Shaping an antibody interface against 4-hydroxythreonine-4-phosphate dehydrogenase

The target is a segment of 4-hydroxythreonine-4-phosphate dehydrogenase, an Escherichia coli enzyme of vitamin B6 biosynthesis. Its site combines helix, strand and loop, and the binder is an antibody Fv.

Target sequence: MERKPVLGIFLGEAAGIGPELVAKVVADGTVYKYCRPVLIGDARVLALGQKIAGVHFQWNVISDPTEADWTTGNVPLLDLKAKF

Starting Fv: VH: QVQLQQSDAELVKPGASVKISCKASGYTSTDYFMHWVKQKPEQGLEWIGYIFLDDGETKYNEKFKGKATLTADKSSSTAYMQLNSLTSEDSAVYFCKMLPLDYWGQGTTLTVSS VL: DIVMTQSQKFMSTSLGNRVSVTCKASQNINDNVAWFQQKPGQSPKTLIYSTSSRFSGVPDRFTGSGSGTDFTLTINNVQSEDLAEYFCQQNSRGRWTFGGGTKLEIK

Binder residues are marked HC (heavy chain) or LC (light chain), and unmarked residues belong to the target. Numbering is sequential along each chain and follows no antibody scheme. Initially, the HC faces the helical stretch around D28 and Y32, the N-terminus and the loop around T72, while the LC lies along H56 and the strand from Q58 to V61.

All structures and binding effects here are computed predictions, with no experimental measurement behind them. Each trial is compared with the parent, the best design up to that point.

The first trial is HC D102→W, in CDR-H3. It is strongly disfavored by the calculation. The aspartate only grazes H56 and Q58, and with tryptophan no reliable complex can be modelled. A lightly engaged position need not have spare room, and the indole may simply be too large.

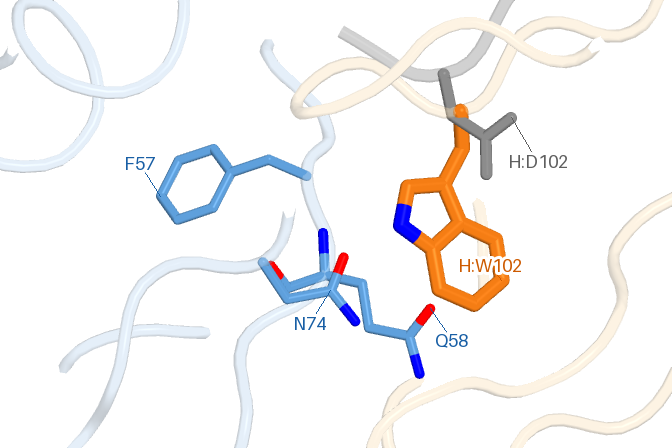
HC D102→W near target F57, Q58 and N74, with the old side chain gray, the new one orange and target residues blue. Only one of the repeated predictions is pictured each time, with dashes for its possible hydrogen bonds; a bond that most other predictions lack is treated as absent in the text.

With the framework change LC Y49→R, predicted binding is much weaker. The tyrosine hydrogen-bonds to Q50 and rests against Q58 and W59, whereas the arginine variant has no convincing placement. A long, charged side chain is probably hard to accommodate against this partly aromatic surface.

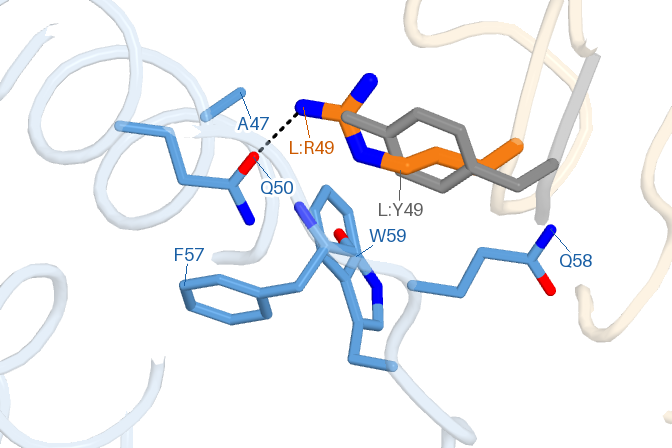
LC Y49→R beside target Q50, F57, Q58 and W59.

The next trial combines HC P100→S/L101→Y, and the modelled interface deteriorates sharply. In the parent, HC L101 leans on A27 and HC P100 skims several residues, including V26, Y32 and F57. The variant yields no dependable binding geometry. Losing proline's rigidity or enlarging the leucine could each disturb CDR-H3, but their effects cannot be separated.

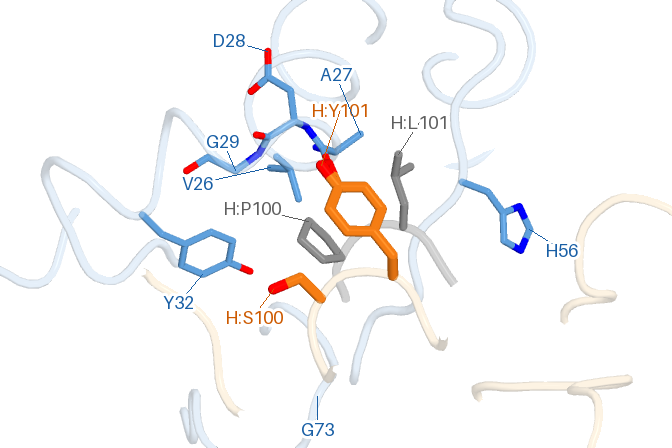
HC P100→S/L101→Y with target V26, A27, Y32 and H56.

LC A34→L, in CDR-L1, is predicted to destabilize the complex. Alanine makes only marginal contact with Q58, and the leucine variant cannot be positioned with confidence. This suggests that leucine reaches farther than the space allows.

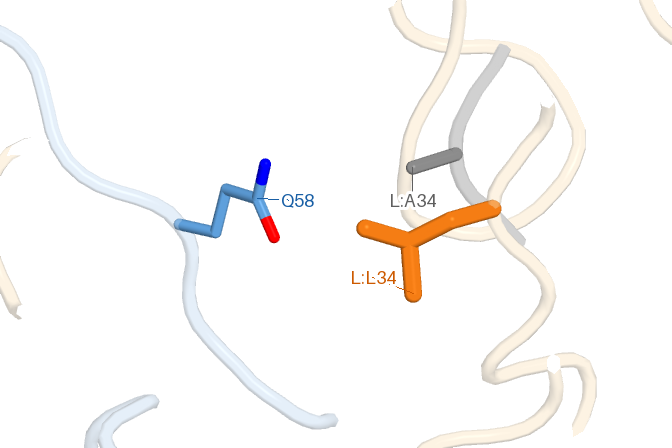
LC A34→L next to target Q58.

The CDR-H2 variant HC F52→D/K59→Y is expected to be a far weaker binder. In the parent, the phenylalanine lies against M1 and Y32 and the lysine against T71. No trustworthy arrangement emerges for the variant. Putting a carboxylate against methionine and an aromatic ring is plausibly costly, although the new tyrosine may also contribute.

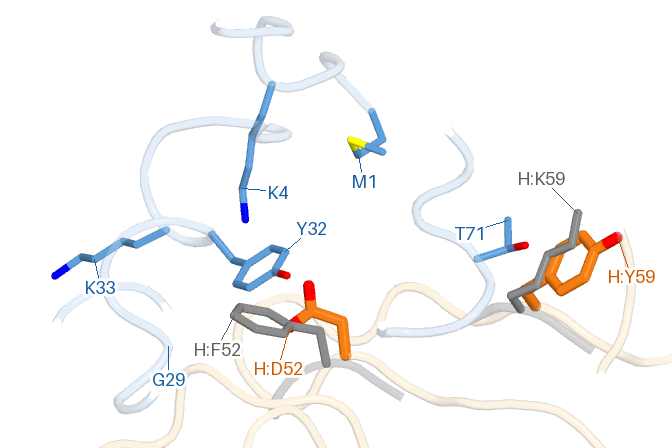
HC F52→D/K59→Y among target M1, Y32, K33 and T71.

LC A34→V leaves predicted binding about the same. Like alanine, valine just brushes Q58, while the hydrogen bond from LC Y49 to Q50 disappears. Taken with the leucine result, this suggests room for a little extra bulk but no reward for it. The parent keeps alanine.

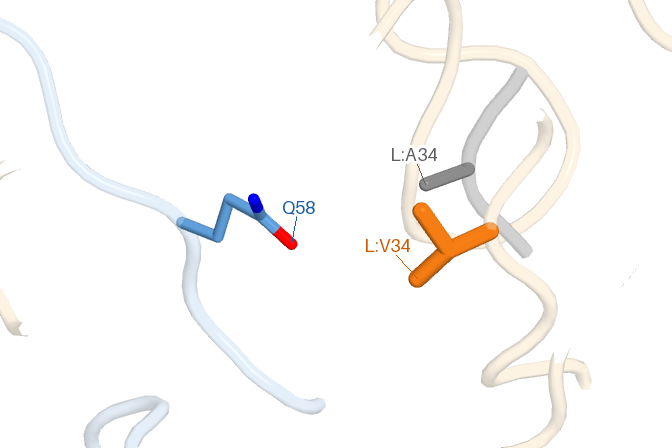
LC A34→V next to target Q58.

With LC S50→N, in CDR-L2, the modelled interface improves. Serine hydrogen-bonds to both the backbone and side chain of W59. Asparagine gives up the side-chain bond but keeps the backbone bond and the packing. Meanwhile, LC N32 gains a hydrogen bond to N60, LC Y49 reaches F57 and LC R93 settles against E67. The benefit may therefore come from better seating of the whole light chain. This design becomes the parent.

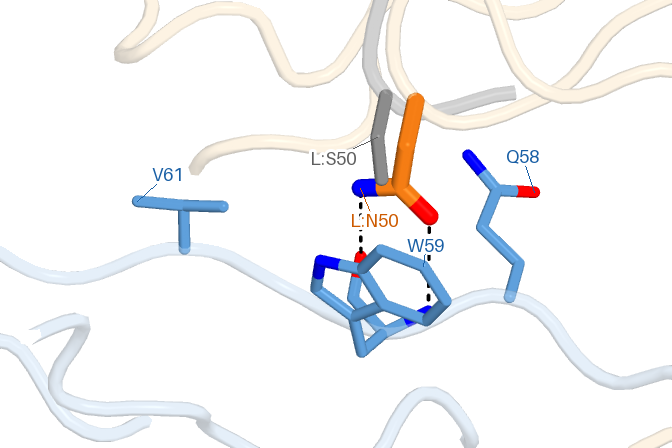
LC S50→N along target Q58, W59 and V61.

Reversing a charge in CDR-L3 with LC R93→D is disfavored by the calculation. Arginine forms a salt bridge with E67, whereas aspartate has only faint contact with D69 and T72. The distant salt bridge between HC D55 and K4 is also lost. The likely explanation is that the acidic patch of E67 and D69 suits a positive partner better than another carboxylate.

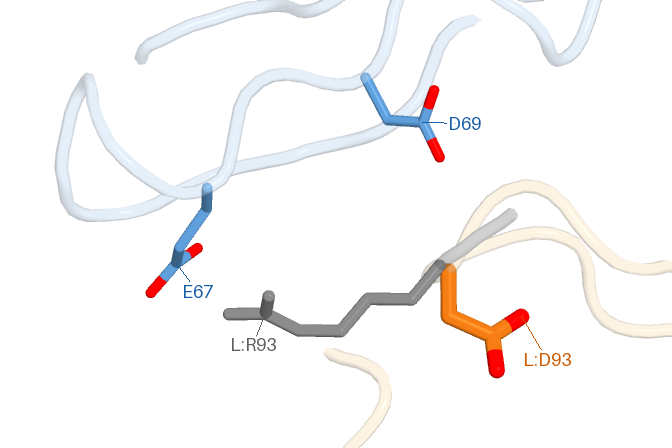
LC R93→D facing target E67 and D69.

HC H35→N, in CDR-H1, has no appreciable effect on the modelled binding. Histidine hydrogen-bonds to the T72 backbone, which the shorter asparagine scarcely reaches. HC Y50 gains a hydrogen bond to the W70 backbone and contact with T72, while HC E57 loses its hold on M1. These shifts may offset one another, and histidine stays.

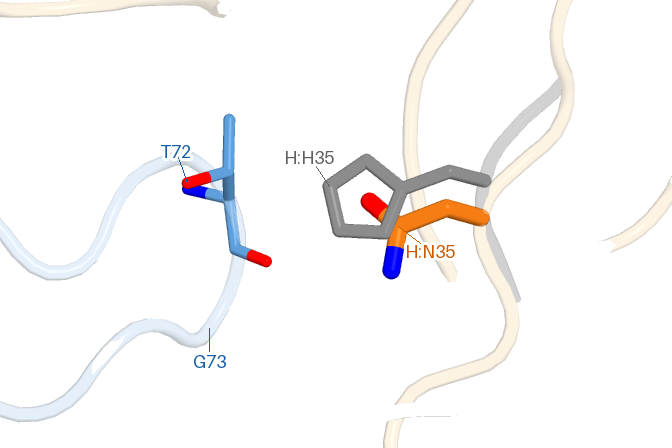
HC H35→N beside target T72 and G73.

After LC Y49→V, predicted binding is essentially unchanged. Tyrosine spans F57, Q58 and W59 and hydrogen-bonds to Q50, while valine retains only the contact with Q58. The ring thus appears dispensable, so the earlier arginine result more likely reflects that residue's charge or length. The change is not carried forward.

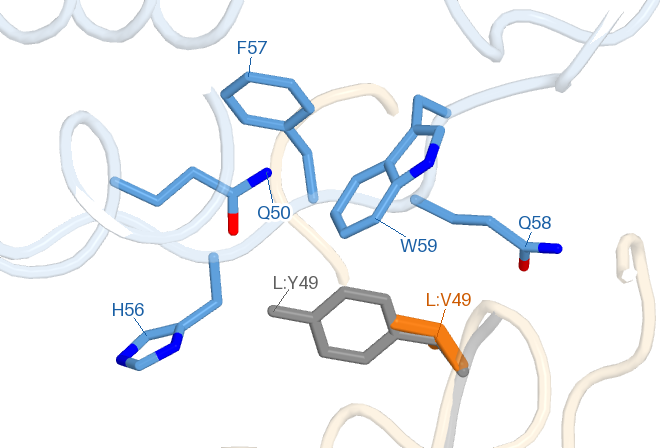
LC Y49→V beside target Q50, F57, Q58 and W59.

LC S92→V, in CDR-L3, gives a design expected to be a weaker binder. The serine's backbone hydrogen-bonds to N60. With valine that bond is absent, leaving slight contact with N60 and T72, and LC N30 comes away from V61. A branched, nonpolar side chain may sit poorly in these polar surroundings.

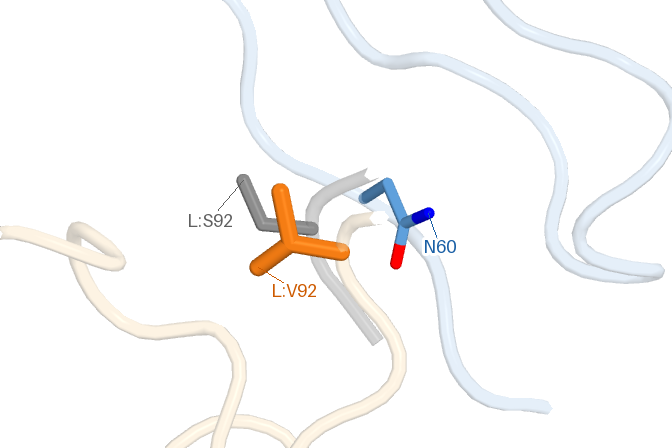
LC S92→V near target N60.

Under the paired changes LC N50→G/S56→A, the modelled interface deteriorates. Glycine makes no lasting contact with the target, forfeiting the asparagine's packing and backbone hydrogen bond at W59. Alanine meets H56 much as serine does. The contacts point toward LC position 50 as the cause, though neither change is tested alone.

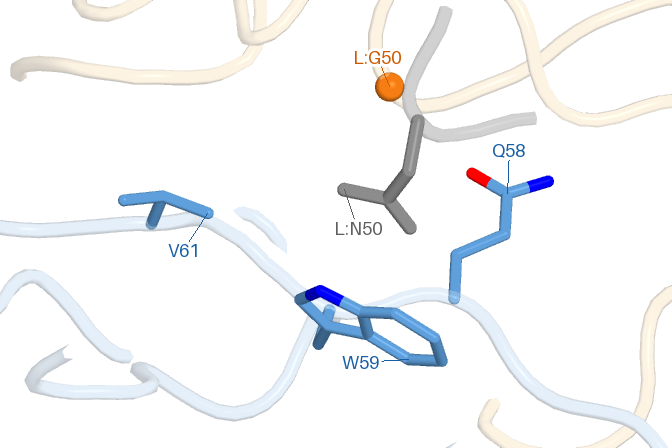
LC N50→G along target Q58, W59 and V61.

HC D31→A, in CDR-H1, is predicted to stabilize the complex. Aspartate touches G29 and forms a salt bridge with K33, while alanine fits against both residues. The contacts do not readily explain a gain that accompanies the loss of a salt bridge. Possibly a methyl group is cheaper to bury against this helix than a carboxylate, which must shed water. The parent now includes HC A31.

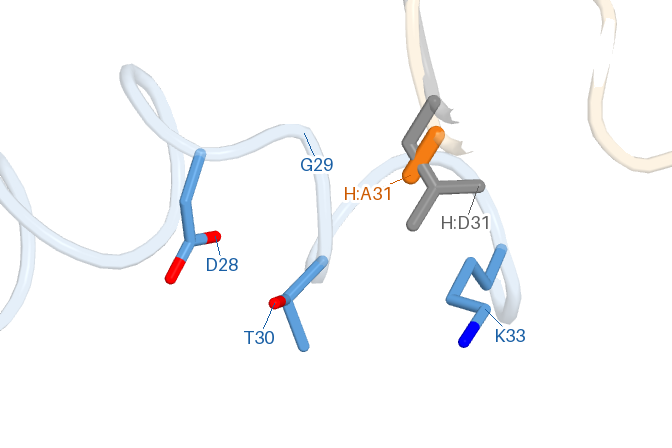
HC D31→A against target D28, G29, T30 and K33.

The combination HC S29→P/LC S92→K is favored by the calculation. Proline nestles against D28, which serine hardly contacts in the parent, and HC Y27 and T30 gain hydrogen bonds to that residue. Proline may hold CDR-H1 in a suitable shape. The lysine lies loosely near N60, D69 and T72, where its charge could complement D69. It lacks the backbone bond to N60, as valine did, so losing that bond need not be decisive. Neither change can be credited alone, and both pass into the parent.

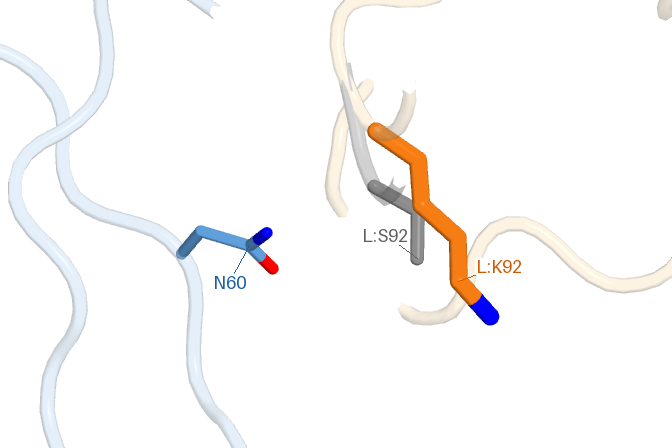
LC S92→K near target N60.

LC S56→N, in CDR-L2, is neutral in the calculation. Serine sits against H56, and asparagine makes looser contact with it. This contact seems to contribute little, and serine is retained.

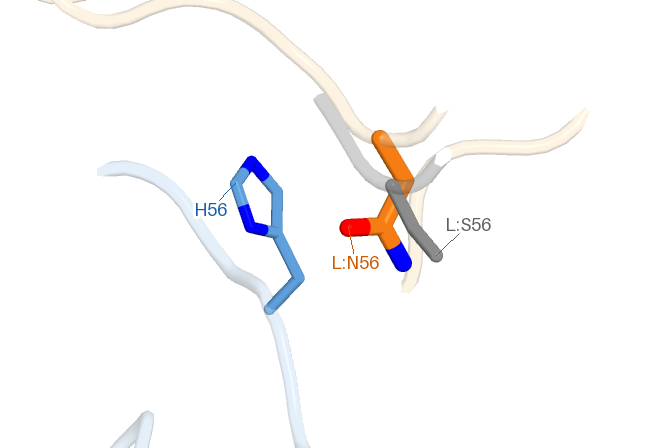
LC S56→N beside target H56.

With HC T30→Q/D102→Y, predicted binding is substantially weaker. Glutamine preserves the backbone hydrogen bonds to D28, but mere contact replaces the threonine's side-chain bond. Tyrosine presses against and hydrogen-bonds to Q58, which aspartate only grazes, while HC F52 loses contact with K33. The earlier tryptophan result makes aromatic bulk at HC position 102 a suspect, but the lost threonine bond could also matter. New contacts alone do not guarantee a better design.

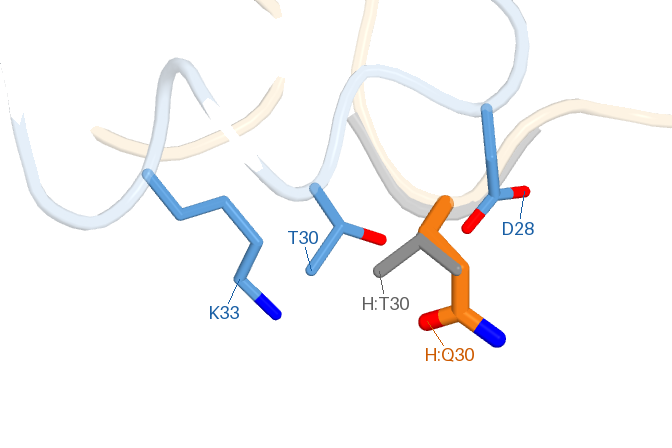
HC T30→Q near target D28, T30 and K33.

The best design overall carries HC S29→P/D31→A and LC S50→N/S92→K. Its interface is modelled with confidence, and it is expected to be a much stronger binder than the starting Fv.

Final Fv: VH: QVQLQQSDAELVKPGASVKISCKASGYTPTAYFMHWVKQKPEQGLEWIGYIFLDDGETKYNEKFKGKATLTADKSSSTAYMQLNSLTSEDSAVYFCKMLPLDYWGQGTTLTVSS VL: DIVMTQSQKFMSTSLGNRVSVTCKASQNINDNVAWFQQKPGQSPKTLIYNTSSRFSGVPDRFTGSGSGTDFTLTINNVQSEDLAEYFCQQNKRGRWTFGGGTKLEIK

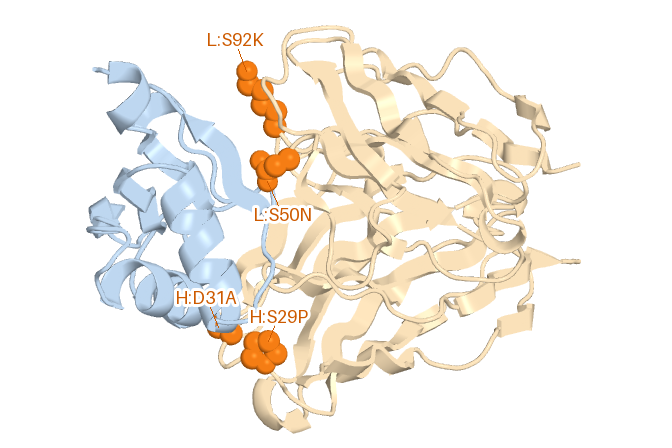
The final complex, with the target pale blue, the binder pale orange and side chains that differ from the start shown as orange spheres.

On the target's helical stretch, the predictions favor a closely fitting CDR-H1. HC Y27 and T30 supply hydrogen bonds to D28, HC P29 rests against it, and a small alanine is preferred to aspartate at HC position 31. Beside them, the aromatic HC F33 and F52 cover M1 and Y32, the acidic HC D54 and D55 pair with K33 and K4, and the nonpolar HC L101 meets A27 and V55. Several of these roles rest on the model alone or on paired changes.

Along the strand, the predictions favor asparagine at LC position 50, where it engages the W59 backbone, and an uncharged residue such as tyrosine or valine at LC position 49. LC position 34 is best kept small. Near E67 and D69, arginine is preferred to aspartate at LC position 93, and lysine is acceptable at LC position 92. HC position 35 and LC position 56 tolerate asparagine without benefit.

The calculations argue against tryptophan at HC position 102, arginine at LC position 49, leucine at LC position 34 and valine at LC position 92. With less certainty, since these were paired changes, they also caution against tyrosine at HC position 102, glycine at LC position 50, an acid in place of HC F52, and remodelling HC P100 and L101.